Q: How does a small protein grip a helical surface crowded with arginines, whose charged tips are already well served by water?

A: That is the problem posed by this site on the archaeal large ribosomal subunit protein uL29. All structures and outcomes here are computed predictions, with no experimental measurements behind them.

Q: The target sequence is: MKRLELRAKQIRQMSKEERQETLKNLKESLLHERALISMGGSSPSPGKVRGIRRQIARLLTVEREEKR

The starting minibinder, 91 residues long, is: GEEEILRMAEVVASGENEEYRSEISEAADDGIDNGGKNPSEEEIREFVRAWVGVVLGIDQDEFGSMSEETKDKVVDNIEKYFVKVLREKLQ

The predicted pose of the binder on its target:
Amino acid sequence: MKRLELRAKQIRQMSKEERQETLKNLKESLLHERALISMGGSSPSPGKVRGIRRQIARLLTVEREEKR
Amino acid sequence: GEEEILRMAEVVASGENEEYRSEISEAADDGIDNGGKNPSEEEIREFVRAWVGVVLGIDQDEFGSMSEETKDKVVDNIEKYFVKVLREKLQ
Repeated sequence: MKRLELRAKQIRQMSKEERQETLKNLKESLLHERALISMGGSSPSPGKVRGIRRQIARLLTVEREEKR
Repeated sequence: GEEEILRMAEVVASGENEEYRSEISEAADDGIDNGGKNPSEEEIREFVRAWVGVVLGIDQDEFGSMSEETKDKVVDNIEKYFVKVLREKLQ
């Protein structure tokens, strides 16, 4: 199954409200994943955390582009 | 703290750490794939600012909560190496 990753093209098609909701969800997911890792589970998901960080970075990049 | 994050950015600027070099290379690839091939200095700096968390392996909110002076220094250091890598890829 292919991981869901937002690309800049898809992000640019989203409304400002949709972007803010997506950003909120990504931040909540990141907090959740970090909590699982810090509980010392035998199966941490470091690639997932990195993937979430990359999606947040793409969102922030598009937001700054459009505010110009 | 903020001092540790700034030291991490200084290591990025040095180009001596393989993991940071790899993260910068991947960030530059993402910027090229999803953006224009002739970014202005302002566009490069704003991209770097958005990608600090990915490059350093920290939360972007942790970076964002830092003083503006320290955030600017962090971005300055990462940008030094990022521009070098970006130019190499765009040749």

Each swap goes into the parent, meaning the best binder so far. What happens with p.Asp59Tyr?

A: Binder Asp59 sits in a loop and forms a salt bridge with target Arg34. The swap is predicted to be severely damaging, and the mutant has no reliable placement on the target. Losing the charge, adding a bulky ring, or both may be responsible. The starting design remains the parent.

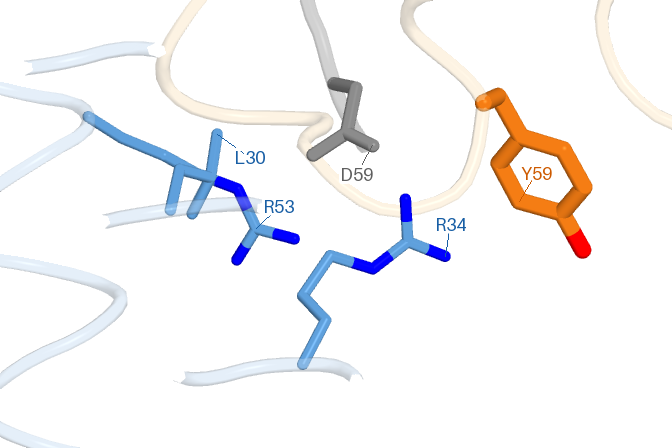
The p.Asp59Tyr mutant is laid onto the parent's pose, with the old side chain gray, the new one orange, and target Leu30, Arg34 and Arg53 blue. Dashes in these pictures mark polar contacts in a single prediction; some don't hold up in repeat predictions, and the text doesn't count them.

Q: What about p.Asn34Met, in helix 2?

A: Binder Asn34 rests against target Ala8 and has a backbone hydrogen bond with target Arg12. This mutant is expected to be a stronger binder and becomes the parent. Methionine keeps those contacts and also lies against target Arg58 and Thr61. Its longer, nonpolar chain probably covers more surface, outweighing the loss of a salt bridge between binder Glu43 and target Arg68.

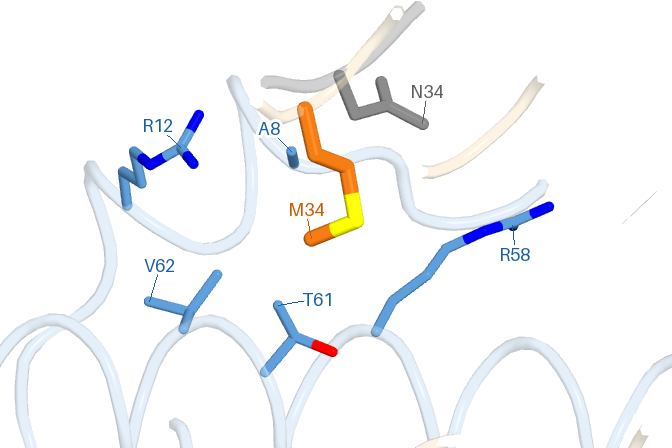
The p.Asn34Met swap appears with target Ala8, Arg12, Arg58, Thr61 and Val62.

Q: And next door, p.Asp33Glu?

A: Binder Asp33 only grazes target Arg7. Lengthening it is predicted to be advantageous, so the swap is carried forward. Glutamate forms a salt bridge with that arginine, presumably because the extra methylene brings the same charge within reach.

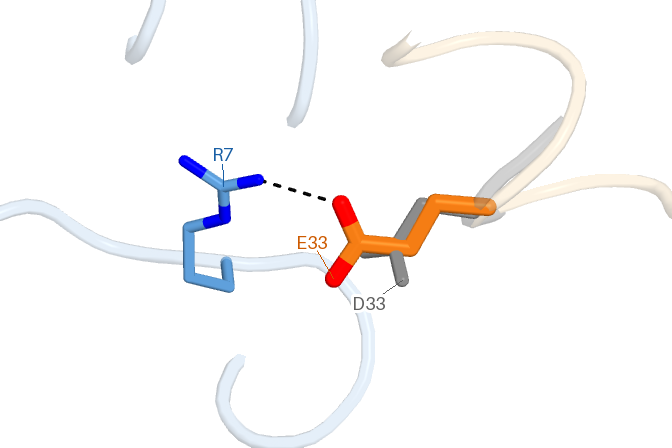
The p.Asp33Glu swap is shown beside target Arg7.

Q: How does p.Ala27Gly fare?

A: Binder Ala27, in helix 2, has no lasting contact with the target. A much weaker binder is expected, and the parent stays. Glycine makes no lasting contact either, while binder Glu33 loses target Arg7 and binder Ala50 loses target Leu60. Glycine's backbone freedom may loosen the helix and unsettle the interface indirectly.

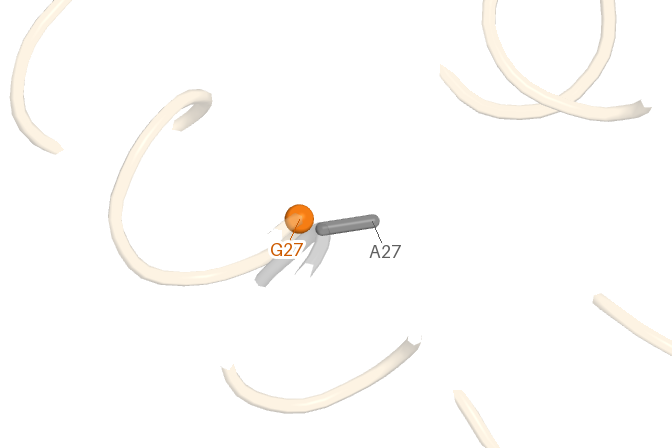
The p.Ala27Gly swap is shown with no target residue near enough to draw.

Q: What does p.Val54Glu do in helix 3?

A: Binder Val54 nestles against target Arg53 and Arg54. Glutamate is predicted to be highly damaging and is dropped. No dependable complex emerges. Arginine has a hydrocarbon stem as well as a charged tip, and valine probably covers the stems, where burying a carboxylate would be costly.

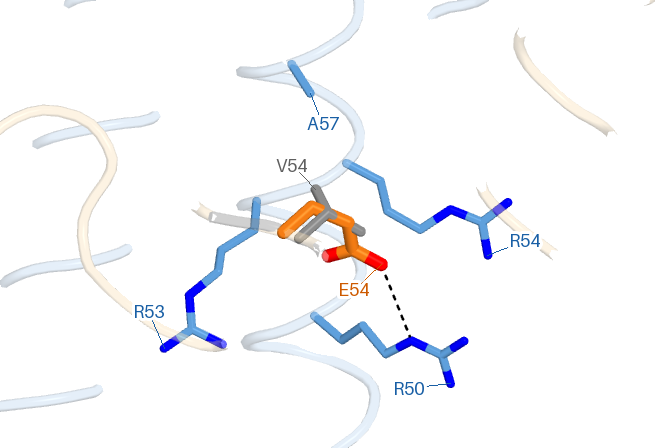
Target Arg50, Arg53, Arg54 and Ala57 are drawn around p.Val54Glu.

Q: And p.Phe47Ser, in the same helix?

A: Binder Phe47 leans on target Thr61. The mutant is expected to be a far weaker binder, so phenylalanine stays. With serine, the binder's position on the target is uncertain. Such a small polar group may leave a gap where the ring supports the interface or the binder's own fold.

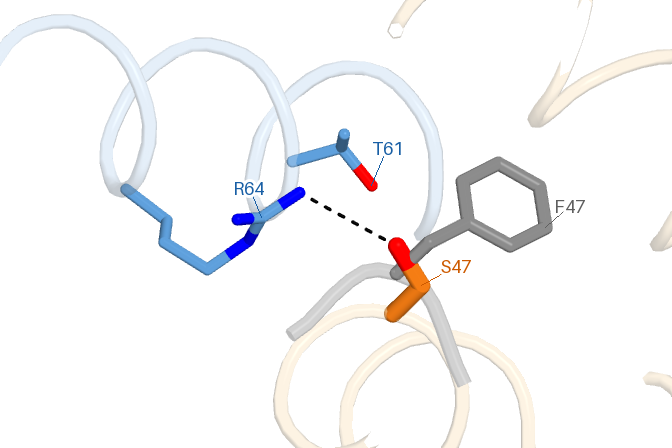
The p.Phe47Ser swap appears with target Thr61 and Arg64.

Q: What about p.Phe47Trp?

A: This replaces the same ring against target Thr61. It too is predicted to be severely damaging and is not kept. Tryptophan finds no consistent target contact, and binder Ala50 parts from target Leu60. Together with serine, this suggests a space fitted to phenylalanine's size and shape.

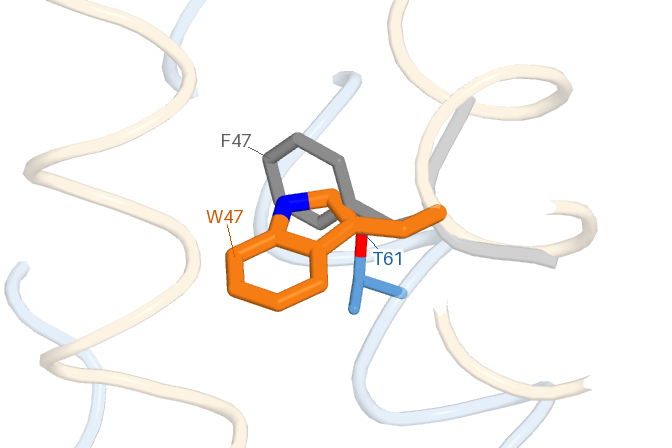
The p.Phe47Trp swap is shown beside target Thr61.

Q: How does p.Ile58Leu compare with the parent?

A: Binder Ile58, in the loop, hydrogen-bonds through its backbone to target Arg53. The prediction is a much weaker binder, so isoleucine remains. Leucine merely brushes that arginine, and the salt bridge from binder Asp61 to target Lys27 disappears. Moving the side chain's branch point may reshape the loop, which would explain how an isomer disturbs a backbone bond.

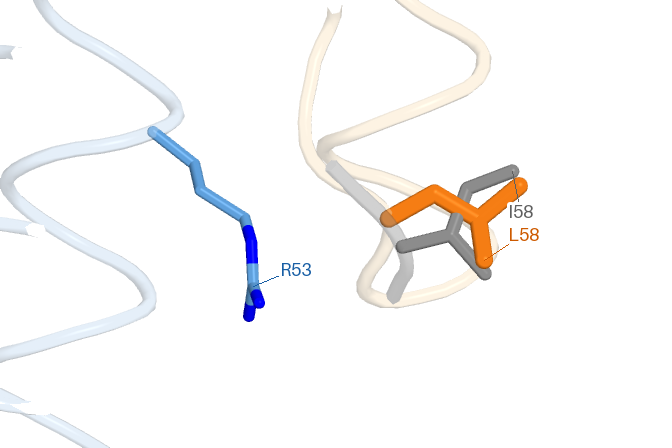
Target Arg53 is drawn next to p.Ile58Leu.

Q: What follows from p.Glu26Asn?

A: Binder Glu26, in helix 2, forms salt bridges with target Arg50 and Arg54. The swap is predicted to be tolerated, with no clear change, and the parent is retained. Asparagine only skims target Arg54. Binder Glu23 and Asp30 also pair with those arginines, which may make this charge dispensable.

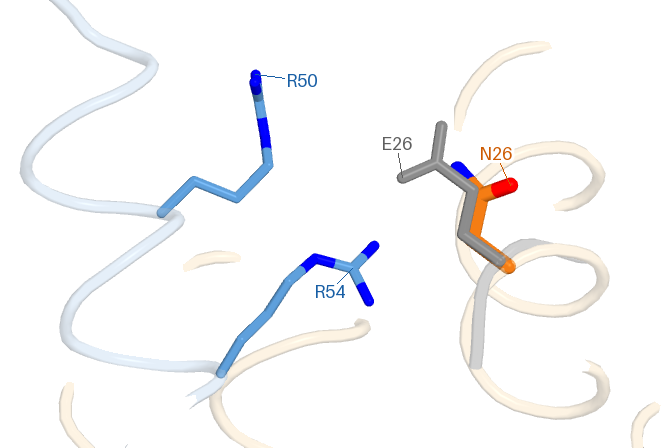
The p.Glu26Asn swap appears with target Arg50 and Arg54.

Q: And p.Met34Gln?

A: Binder Met34 lies against target Ala8, Arg58 and Thr61, with a backbone hydrogen bond to Arg12. Glutamine is expected to give a weaker binder, so methionine stays. The mutant loses the packing against target Arg58 while keeping the rest. As with the starting asparagine, a polar amide seems less suited to this patch than a thioether.

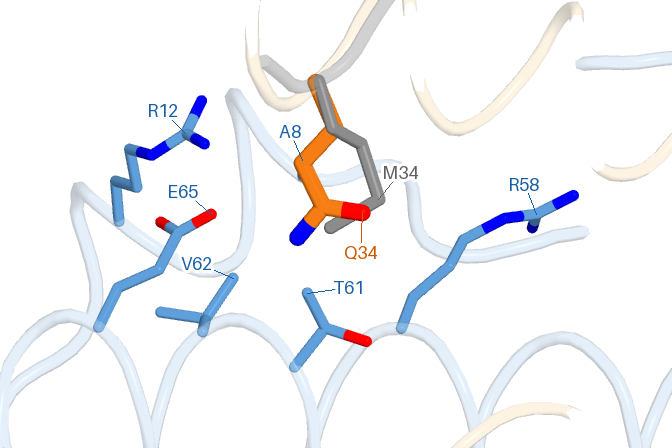
Target Ala8, Arg12, Arg58, Thr61, Val62 and Glu65 surround p.Met34Gln.

Q: What happens with p.Trp51Asn?

A: Binder Trp51, in helix 3, spreads across target Arg54, Ala57 and Arg58 and hydrogen-bonds to Thr61. Asparagine is predicted to be very damaging and is set aside. No trustworthy bound arrangement remains. A small amide can form hydrogen bonds, but probably cannot replace the broad face of the indole ring.

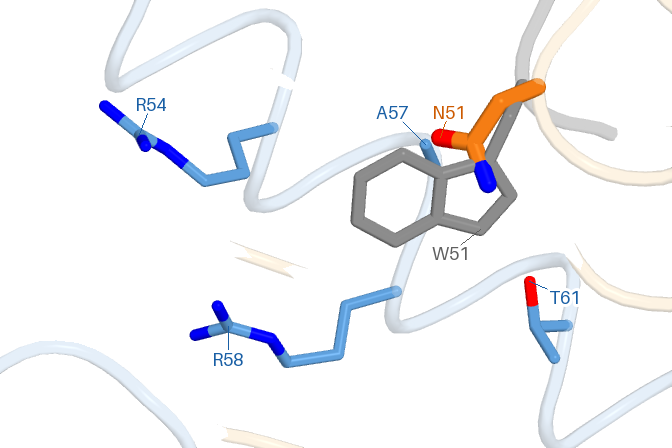
The p.Trp51Asn swap appears with target Arg54, Ala57, Arg58 and Thr61.

Q: What about p.Glu46Asp, also in helix 3?

A: In the current parent, binder Glu46 rests against target Arg64 without a salt bridge. Shortening it is predicted to be advantageous, and this mutant becomes the parent. Aspartate keeps the packing and adds a salt bridge to that arginine. The shorter chain probably positions its carboxylate better, so the preferred length of an acid seems to depend on local geometry.

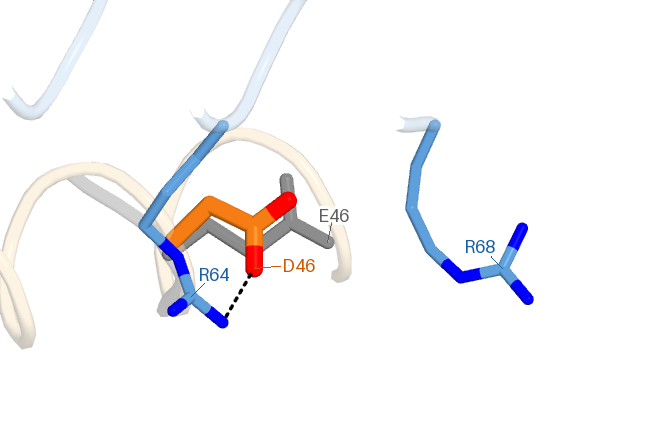
Target Arg64 and Arg68 are drawn beside p.Glu46Asp.

Q: How does p.Gly35Ile turn out?

A: Binder Gly35, in helix 2, makes no sustained target contact. A stronger binder is expected, and isoleucine joins the parent. It lightly touches target Thr61 and Glu65, while binder Glu42 now settles against target Arg68. These modest contacts do not fully explain the gain; replacing glycine may also steady the helix.

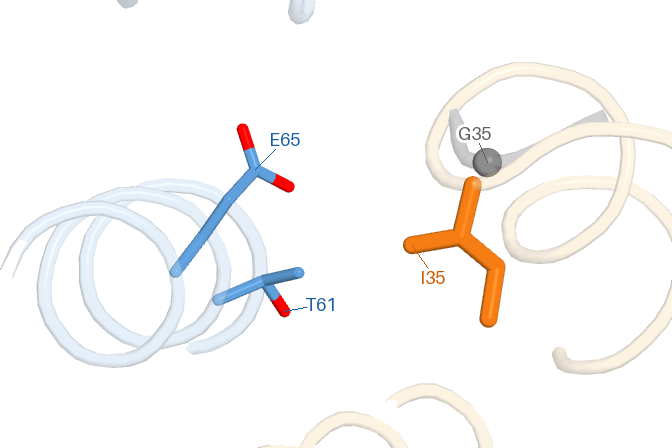
The p.Gly35Ile swap is shown with target Thr61 and Glu65.

Q: And p.Ala50Asp?

A: Binder Ala50, in helix 3, sits against target Leu60. The mutant is expected to bind about as well as the parent, which stays. Aspartate holds that contact and gains a salt bridge to target Arg64. However, binder Glu42 and Arg49 lose their packing against target Arg68 and Arg64, respectively, so gains and losses may cancel.

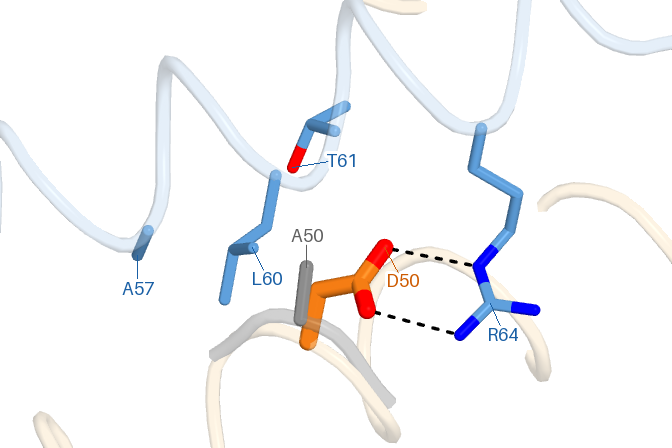
Target Ala57, Leu60, Thr61 and Arg64 surround p.Ala50Asp.

Q: Back in the loop, what does p.Asp59Glu do?

A: Binder Asp59 still pairs with target Arg34. Glutamate is predicted to be tolerated but brings no clear benefit, so it is not adopted. It keeps the salt bridge, adds another to target Arg53 and lies against target Leu30 and Arg34. Binder Ile58 loses its backbone hydrogen bond to target Arg53, perhaps offsetting those additions. Compared with tyrosine, either acid seems to suit this position.

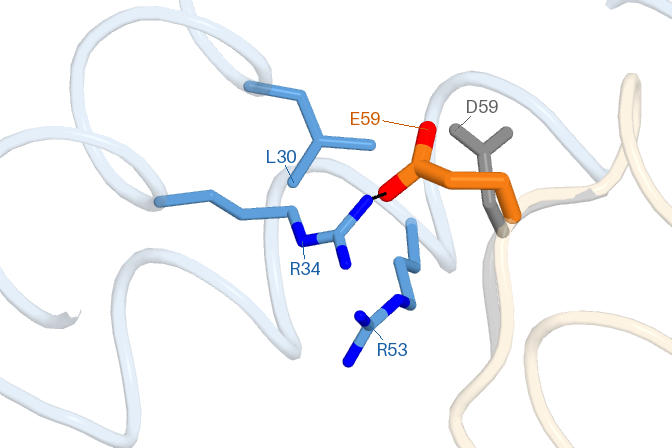
The p.Asp59Glu swap appears with target Leu30, Arg34 and Arg53.

Q: What about p.Ala50Gly?

A: This removes the binder methyl group next to target Leu60. The mutant is expected to be a far weaker binder, and alanine is retained. Glycine only grazes target Ala57, although binder Phe47 regains packing against target Thr61. Alanine and aspartate both reach the leucine, so glycine probably suffers from losing that contact, from making the helix more flexible, or both.

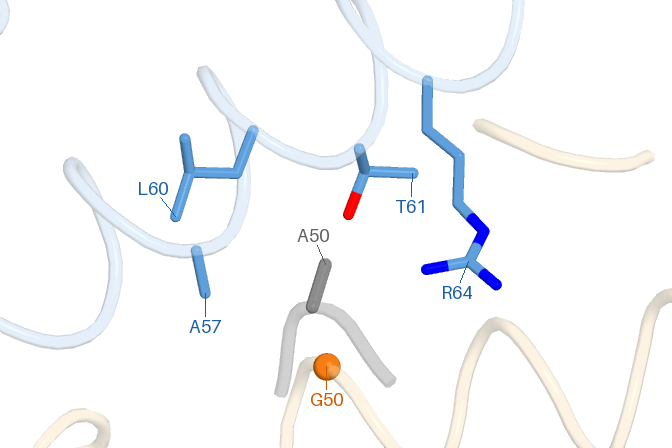
The p.Ala50Gly swap is shown with target Ala57, Leu60, Thr61 and Arg64.

Q: How does p.Trp51Glu fare?

A: Binder Trp51 covers target Arg54, Ala57 and Arg58, and here hydrogen-bonds to the target's Ala57 backbone as well as Thr61. The swap is predicted to be severely damaging, leaving the parent unchanged. The mutant cannot be placed with confidence. As with asparagine, losing the ring is the likely cause, and a negative charge near the arginines apparently cannot compensate.

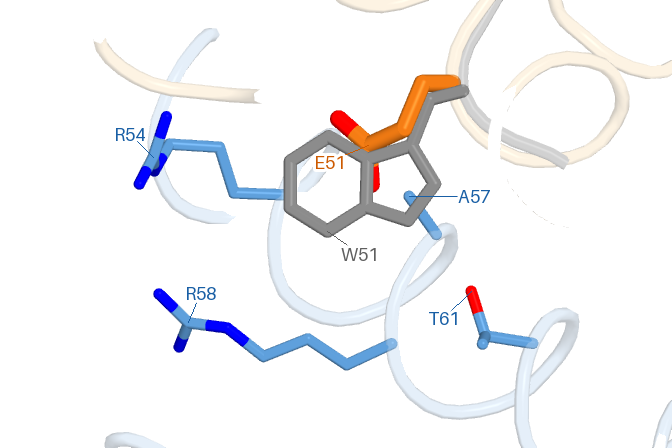
The p.Trp51Glu mutant is laid onto the parent's pose beside target Arg54, Ala57, Arg58 and Thr61.

Q: And p.Asp46Leu?

A: Binder Asp46 now forms salt bridges with target Arg64 and Arg68. Leucine is expected to make a weaker binder, so aspartate stays. The new side chain makes only glancing contact with those arginines. Since it branches much as aspartate does, the missing charge is the likeliest explanation.

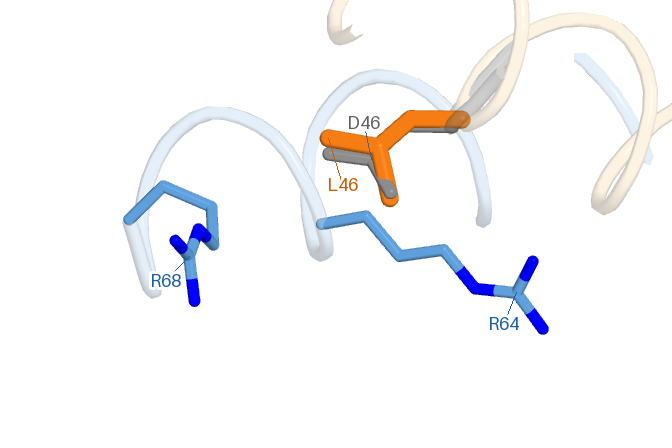
Target Arg64 and Arg68 are drawn beside p.Asp46Leu.

Q: Which design ranks highest overall?

A: The one carrying p.Asp33Glu, p.Asn34Met, p.Gly35Ile and p.Glu46Asp. It is expected to be a much stronger binder than the start, and its interface is predicted with confidence. Its sequence is: GEEEILRMAEVVASGENEEYRSEISEAADDGIEMIGKNPSEEEIRDFVRAWVGVVLGIDQDEFGSMSEETKDKVVDNIEKYFVKVLREKLQ

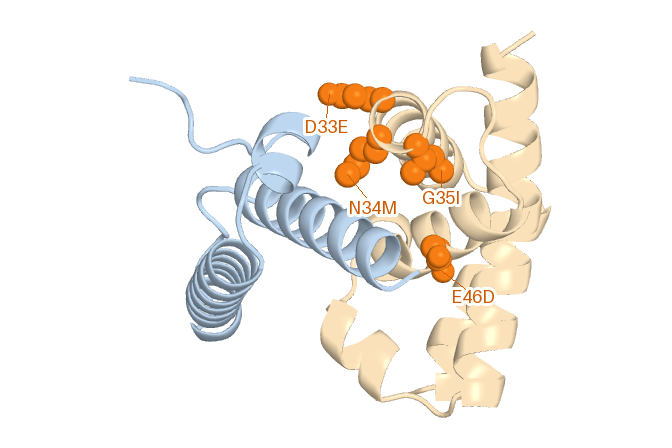
The whole final complex shows the target in pale blue and the binder in pale orange, with side chains that differ from the start as orange spheres.

Q: So what does this target want from a binder?

A: The predictions favor a nonpolar center ringed by well-placed acids. On the binder, the center calls for a broad indole at Trp51, a compact hydrophobe at Val54 and a flexible nonpolar chain at Met34, all lying against target arginines. Binder Phe47 is preferred over serine or tryptophan, and position 50 needs a side chain that reaches target Leu60.

Around the edge, the predictions favor binder Glu33 for target Arg7, binder Asp46 for target Arg64 and Arg68, and either acid at binder position 59 for target Arg34. The charge on binder Glu26 appears optional, while binder Ile35 and Ile58 may help hold the backbone in shape.

They disfavor glycine at the binder's helical positions 27, 35 and 50, leucine at 58, and trading the acids at 46 or 59 for bulky neutral groups. Despite all the target's positive charge, they also strongly disfavor glutamate at binder positions 51 and 54, where the arginines seem to serve as a surface to pack against.